Shaping a nanobody against a winged helix-turn-helix domain

The target is a winged helix-turn-helix domain-containing protein from Aphanizomenon flos-aquae WA102. The site spans helical surface, adjoining loops and the chain's tail. All structures and binding changes here are computed, not measured.

Target sequence: MSNSNPTQAQVILDHLLSGKPLTALDALNEYGCFRLAARVHELRRAGHDIQEVMVSSKAGKRHAQYFIRTFQLEAA

Starting nanobody: QVQLQESGGGLVAAGGSLRLSCAASGNIDNVYYMGWYRQAPGKERELVASILRGGRTNYADSVKGRFTISRDNAKNTVYLAMASLKPEDTAVYYCAAATSLTKATLRGRPSGINYWGQGTQVTVSS

The two are predicted to dock like this:
Amino acid sequence: MSNSNPTQAQVILDHLLSGKPLTALDALNEYGCFRLAARVHELRRAGHDIQEVMVSSKAGKRHAQYFIRTFQLEAA
Amino acid sequence: QVQLQESGGGLVAAGGSLRLSCAASGNIDNVYYMGWYRQAPGKERELVASILRGGRTNYADSVKGRFTISRDNAKNTVYLAMASLKPEDTAVYYCAAATSLTKATLRGRPSGINYWGQGTQVTVSS
């Protein structure tokens, strides 16, 4: 449950929690977020294990794609 | 401060079903992870099932296909539907909540949990 008026960082975290990855362009288009890397830095400082992988655009330029990893649970 | 209250435990015959409930209250705005853990006598507390705020779930291999975790956001309540119960499922079941999604949290380790309920006993007779 969230309160009204979530911060931009909270919006980004909720996106990642849904299992969807996120790039800077996605964050701009979907949430009006111009500085995704800064929001991710804030979330990491709060303890959230946000991972990244470099991906290529159609023009061949590489950029970060952020995600929250799902771990397979090992048999006890 | 978050408070967690489990209910729904009890004695059931092997092959039976139970549904556990965990009601969360207090400062729950930053609870991003809830889950069910269990501890049998002489064993370490282990993750059974977890659910992220976004709805993604995770299950221990030993319960996949038999247990289902779900969430009622309106009631701030998480459920564990347990079917095809076995004597090996006998344990105290604990509700858990986390406010940071650390590596330990996402791996389901107890060290990644911020809040625990008091636990509810589940006993499966053969």

Numbering runs sequentially along each chain, not by an antibody scheme. Substitutions are always in the nanobody, and each variant is compared with the baseline, the best design so far.

Should Ile28→Thr/Asp29→Ser/Met34→Thr be avoided? In CDR1, Ile28 rests on target Met1, Asp29 hydrogen-bonds to target Asn3, and Met34 has no steady contact. Yes, predicted binding drops sharply, and no reliable pose emerges. The smaller side chains may lose hold of the target's N-terminus, or Thr34 may disturb the loop's support.

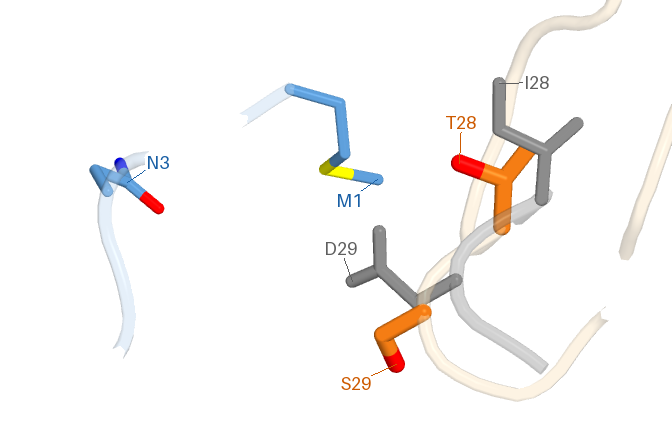
Asp29→Ser and Ile28→Thr beside target Met1 and Asn3, with old side chains gray, new ones orange and target residues blue. In every panel, a dashed line is a polar contact in that particular model; the text counts only contacts that most of the models share.

Which is predicted to bind more strongly, the baseline or Arg56→Gly/Ser100→Ala? Arg56 in CDR2 touches target Gly19 and hydrogen-bonds to target Thr70 and the Ile68 backbone; Ser100 in CDR3 bonds to the target's Ala46 backbone. The baseline is predicted to bind more strongly. Gly56 has no steady contact, and Ala100 only lies against target Gly47, so hydrogen bonds lost without replacement probably explain the decline.

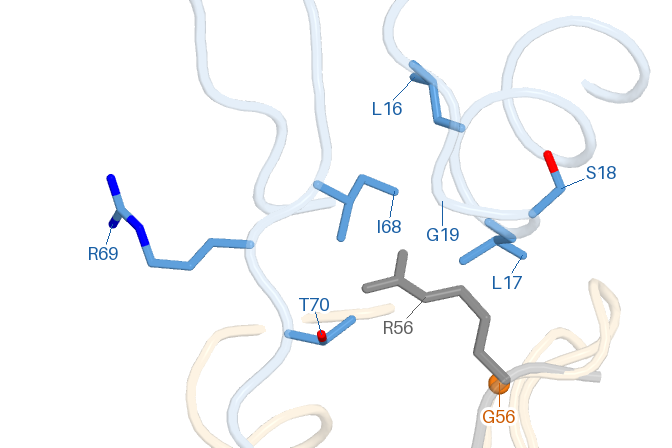
Arg56→Gly near target Gly19, Ile68 and Thr70.

What happens to binding with Arg53→Tyr/Leu101→Ser/Arg107→Ser? Arg53 in CDR2 touches target Met1. In CDR3, Leu101 packs against target Leu17 and bonds through its backbone to target His48 and Asp49, while Arg107 lies on target Phe71. Predicted binding falls steeply, with no dependable pose. Two small serines may cover these hydrophobic residues poorly, though Tyr53 could also contribute.

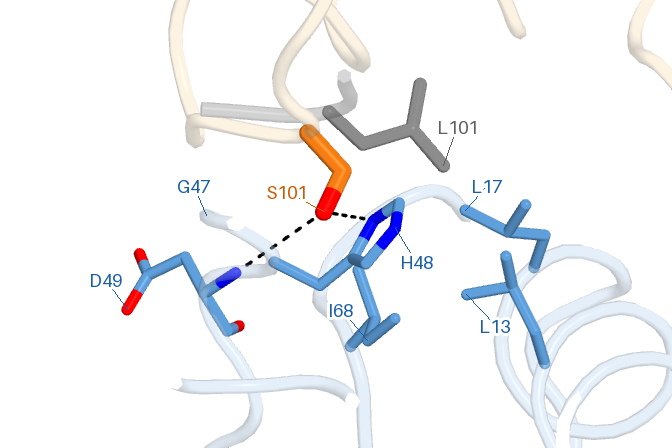
Leu101→Ser near target Leu17, His48 and Asp49.

Would Asp29→Tyr/Arg56→Asn be preferred over the baseline? Asp29 bonds to target Asn3, and Arg56 to target Ile68 and Thr70. No, the baseline is predicted to bind better. Neither new residue finds a steady partner. Tyrosine may not suit the old bond's geometry, and asparagine is probably too short to reach arginine's partners.

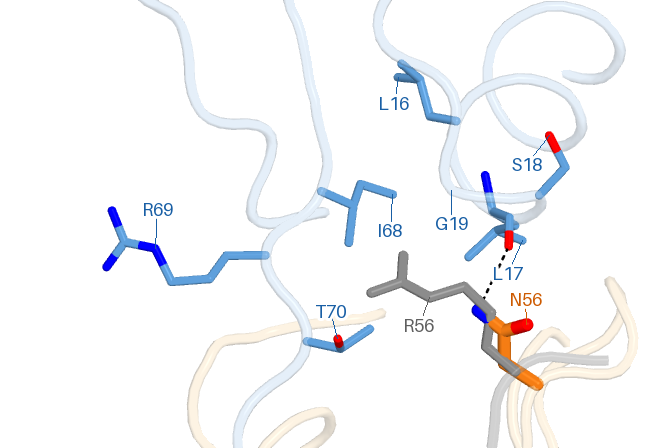
Arg56→Asn near target Gly19, Ile68 and Thr70.

Is Arg56→Thr/Leu101→Val/Lys103→Ile predicted to be a poorer binder than the baseline? Arg56 bonds to target Thr70, Leu101 meets target Leu17, and Lys103 in CDR3 forms a salt bridge with target Asp49. Yes, it is predicted to be poorer, and it docks differently. Thr56 bonds to target Glu30, Val101 grazes target Val11, Glu30 and Tyr31, and Ile103 meets target Gln10, Val11 and Asp14. Altering three contacts together may undermine the original pose.

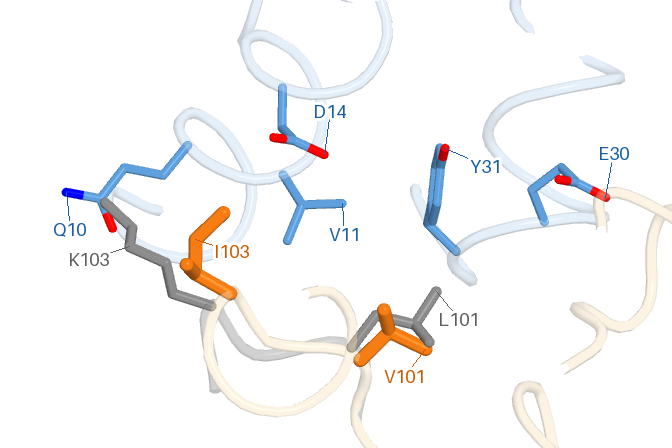
Leu101→Val and Lys103→Ile near target Gln10, Val11, Asp14, Glu30 and Tyr31, with the old binder overlaid on the new pose.

Does binding survive Asp29→Ser/Arg107→Lys intact? Asp29 bonds to target Asn3, and Arg107 rests on target Phe71. No, predicted binding weakens greatly and the pose becomes uncertain. Lysine keeps the charge but lacks arginine's flat end, which may suit an aromatic ring. Ser29 is a suspect too, having appeared in another variant without a clear pose.

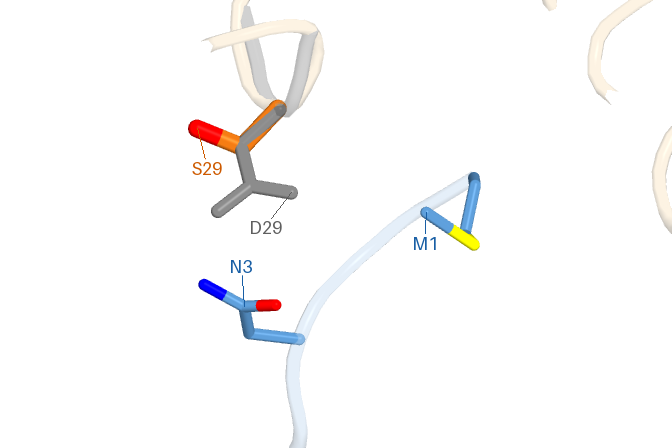
Asp29→Ser beside target Met1 and Asn3, with the variant overlaid on the baseline pose.

Should Leu52→Asn/Leu101→Tyr/Arg107→Met be avoided? Leu52 in CDR2 and Leu101 both contact target Leu17, while Arg107 covers target Phe71. Yes, modelled binding is far weaker, with no credible placement. Polar asparagine plausibly suits a leucine neighbour poorly, and tyrosine may crowd the backbone pairing, but their effects cannot be separated from that of Met107.

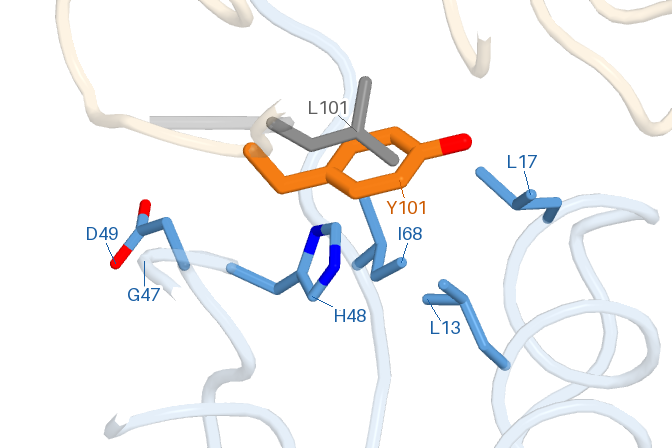
Leu101→Tyr near target Leu17, His48 and Asp49, with the variant overlaid on the baseline pose.

How does Asn30→His/Leu52→Met rank against the baseline? Asn30 in CDR1 only brushes target Gln10, and Leu52 sits against target Leu17. The baseline is predicted to be much stronger, and the variant has no settled pose. The contacts do not explain so large an effect, since methionine remains hydrophobic and Asn30 is peripheral.

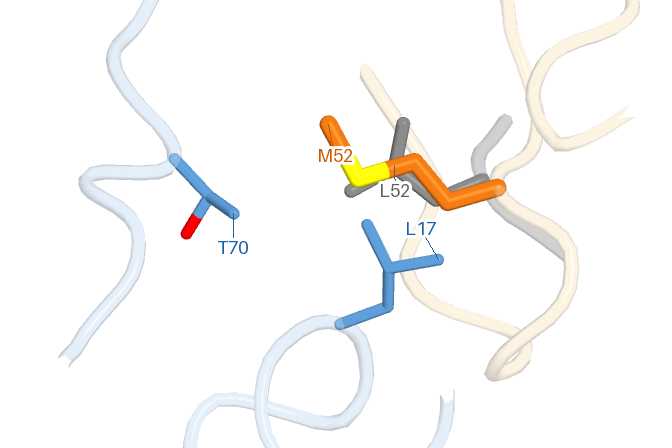
Leu52→Met near target Leu17 and Thr70.

What does Ile28→Thr/Arg107→Pro do to binding? Ile28 touches target Met1, and Arg107 touches target Phe71. Binding is expected to fall a long way, and no trustworthy pose is found. Proline may distort CDR3, while threonine offers the methionine less hydrophobic surface.

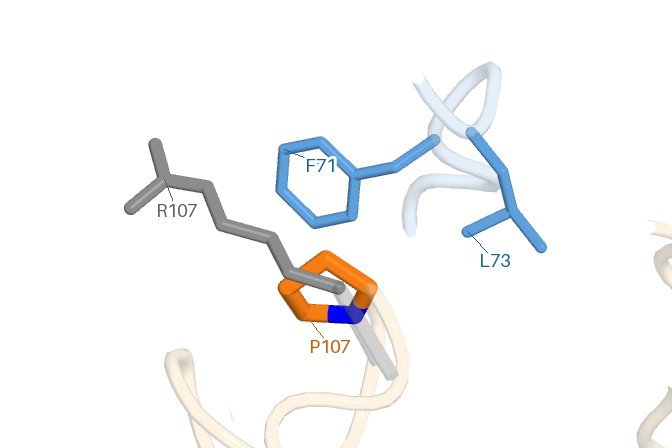
Arg107→Pro near target Phe71 and Leu73, with the variant overlaid on the baseline pose.

Would Leu101→Thr/Thr102→Ser be preferred over the baseline? Leu101 contacts target Leu17, His48 and Asp49, while Thr102 just grazes target Gly47 and Asp49. Yes, it is predicted to bind better and becomes the baseline. Thr101 keeps the packing and backbone bonds and adds a hydrogen bond to target His48. Ser102 pairs backbone to backbone with target Gly47, and Arg56 gains a bond to the target's Leu16 backbone. Closer pairing along CDR3 seems to outweigh losing Leu52's packing, Ser100's hydrogen bond and Lys103's salt bridge.

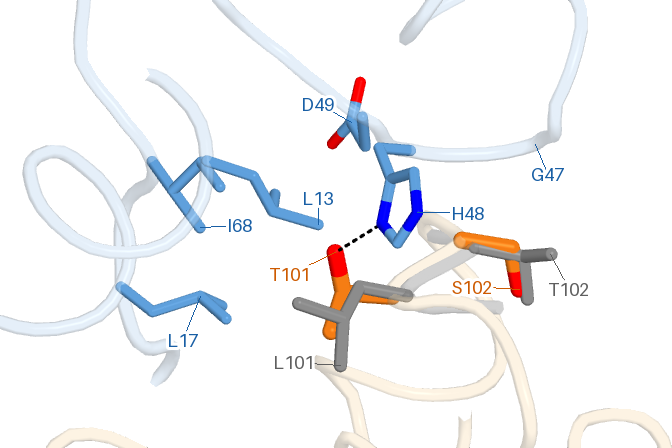
Leu101→Thr and Thr102→Ser near target Leu17, Gly47, His48 and Asp49.

Is Asp29→Phe/Ser100→Ala/Lys103→Ser expected to be a poorer binder than this baseline? Asp29 now has no steady contact, Ser100 touches target Gly47, and Lys103 leans on target Asp49. No, predicted binding is about equal, and the baseline stands. Phe29 brushes target Gln10, Ala100 still meets target Gly47, and Ser103 skims target Asp49, Arg69 and Phe71. Arg56 loses its bond to target Leu16. The replaced side chains had already lost their polar bonds, so probably little was at stake.

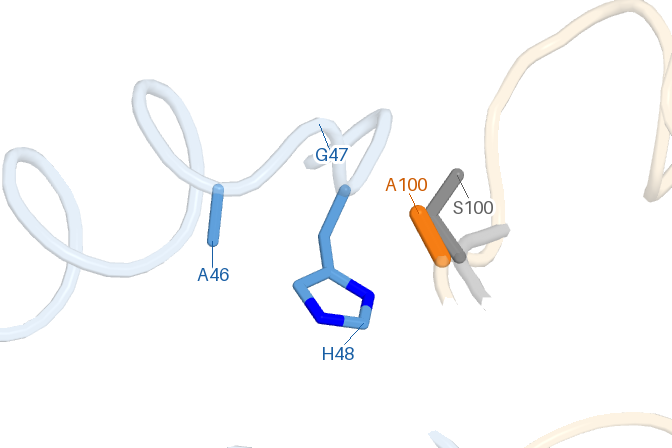
Ser100→Ala beside target Ala46, Gly47 and His48.

Does binding survive Ser102→Asp/Leu106→Phe/Arg107→Lys intact? In CDR3, Ser102 pairs with target Gly47, Leu106 nestles against target Ile68 and Phe71, and Arg107 also meets that phenylalanine. No, computed binding is far weaker, without a reliable pose. Asp102 might repel target Asp49, Phe106 might be too bulky, and Lys107 again accompanies a large loss.

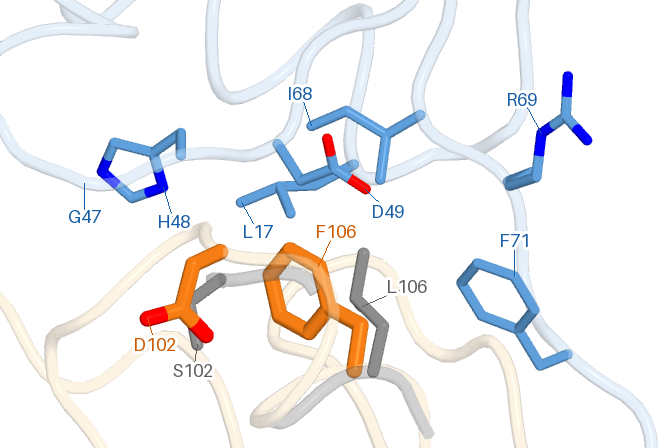
Leu106→Phe and Ser102→Asp near target Gly47, Asp49, Ile68 and Phe71, with the variant overlaid on the baseline pose.

Should Tyr33→Phe/Lys103→Ser/Thr105→Val be avoided? Tyr33 in CDR1 and Thr105 in CDR3 have no steady target contact, while Lys103 rests on target Asp49. No, predicted binding improves, and this becomes the baseline. Phe33 and Val105 also lack steady contacts, Ser103 touches only lightly, and Arg56 trades its bond to the target's Leu16 backbone for one to the Arg69 backbone. The contacts leave the gain unexplained. Since Ser103 also appeared in a neutral variant, the other two substitutions may help by shaping the loops.

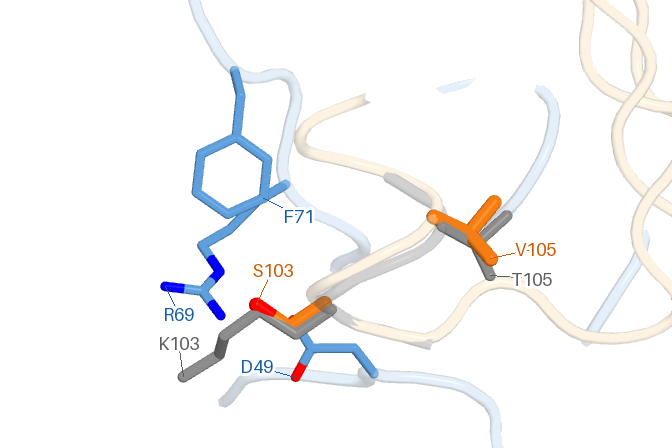
Lys103→Ser and Thr105→Val with target Asp49, Arg69 and Phe71.

Which is expected to bind more strongly, the baseline or Arg56→Ile/Ser103→Ala/Arg107→Val? Arg56 bonds to target Ile68, Arg69 and Thr70, Ser103 brushes target Asp49, and Arg107 lies on target Phe71 near the like-charged Arg69. The baseline is predicted to be stronger. Ile56 touches target Ser18 and Thr70 without hydrogen bonds, Ala103 grazes target Asp49, and Val107 retains the Phe71 contact. Framework Glu46 and Asp61 release target Ala76 and Gln72. The lost polar bonds probably outweigh any relief from charge repulsion.

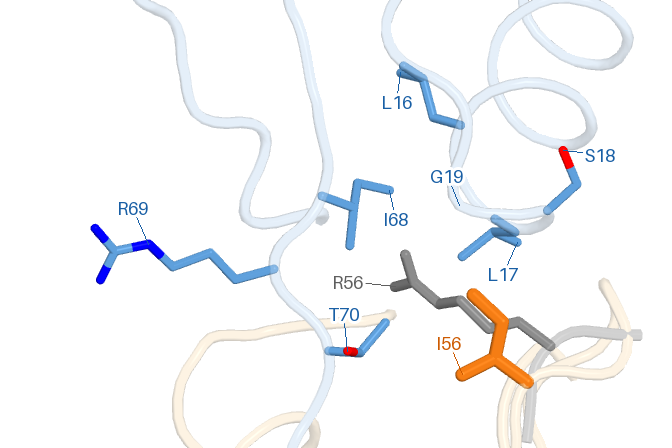
Arg56→Ile near target Ser18, Ile68, Arg69 and Thr70.

What happens to binding with Arg53→His/Arg56→Gly? Arg53 now forms a salt bridge with target Asp14, while Arg56 touches target Ser18 and Gly19 and bonds to target Ile68, Arg69 and Thr70. Predicted binding goes up, making this the baseline. His53 both packs against and hydrogen-bonds to target Asp14, Gly56 pairs backbone to backbone with target Leu17, and Asn58 gains contact with target Thr70. Shorter residues may let CDR2 sit closer. Gly56 earlier made no steady contact in a variant predicted to be weaker, so its value appears to depend on context.

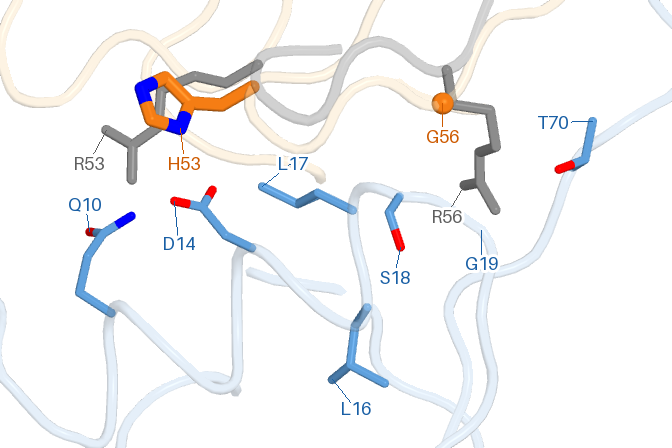
Arg56→Gly and Arg53→His near target Asp14, Leu17 and Thr70.

Would Gly56→Gln/Asn58→Trp be preferred over the baseline? Gly56 pairs with target Leu17, while Asn58 in CDR2 touches target Thr70 and Leu73 and bonds to the target's Phe71 backbone. No, the baseline is predicted to bind far better. The pose shifts, Gln56 only skims its neighbours, and Trp58 rests on target Gln72. Nanobody Leu47, Asp61 and Leu106 lose their contacts with target Leu73, Gln72 and Phe71, respectively. The added bulk probably pries the surfaces apart.

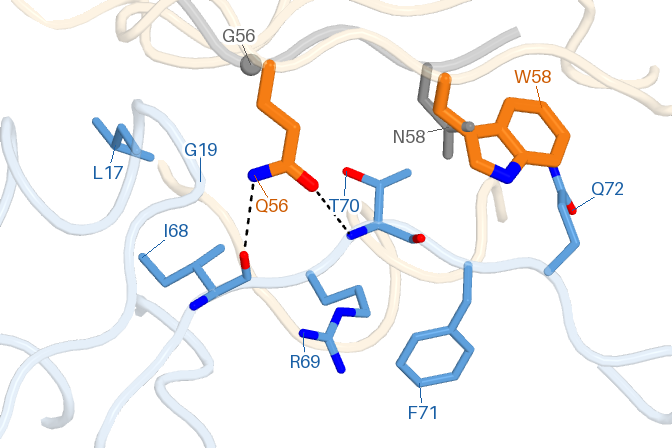
Asn58→Trp and Gly56→Gln near target Leu17, Thr70, Phe71 and Gln72.

The best design carries Tyr33→Phe/Arg53→His/Arg56→Gly/Leu101→Thr/Thr102→Ser/Lys103→Ser/Thr105→Val. It has a confidently modelled interface and is predicted to bind far better than the starting nanobody.

Final sequence: QVQLQESGGGLVAAGGSLRLSCAASGNIDNVYFMGWYRQAPGKERELVASILHGGGTNYADSVKGRFTISRDNAKNTVYLAMASLKPEDTAVYYCAAATSTSSAVLRGRPSGINYWGQGTQVTVSS

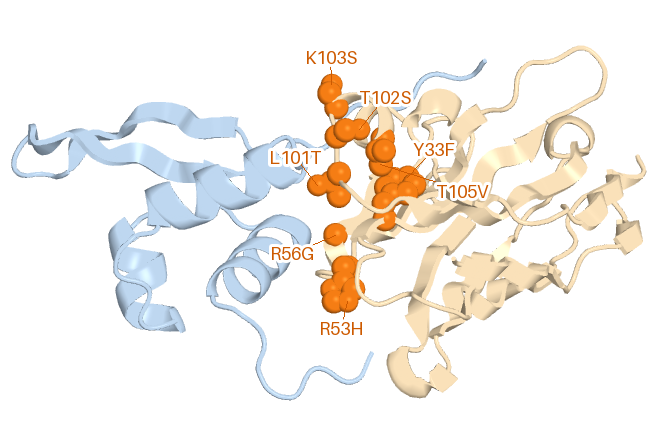
The final complex, with the target pale blue, the nanobody pale orange and side chains that differ from the start as orange spheres.

What does this target want from a binder? The predictions favor covering target Leu17 with nonpolar surface from nanobody Tyr32, Leu52 and Thr101, and pairing CDR3's backbone with the target's Gly47 to Asp49 stretch. Small polar residues suit that pairing, with Thr101 supplying both packing and a hydrogen bond. In CDR2, the predictions favor His53 against target Asp14 together with Gly56, and a compact hydrogen-bonding Asn58 beside the target's Phe71 backbone. Nanobody Leu106 and Arg107 cover the Phe71 ring, while framework Glu46, Leu47 and Asp61 hold the target's tail.

The predictions discourage adding bulk at nanobody positions 56 and 58 together, removing Arg56's hydrogen bonds without replacement, and changing Leu52 or Arg107, since every variant that altered either fared worse. A salt bridge to target Asp49 appears dispensable. Because substitutions always came in groups, these preferences are firmer for combinations than for any single residue.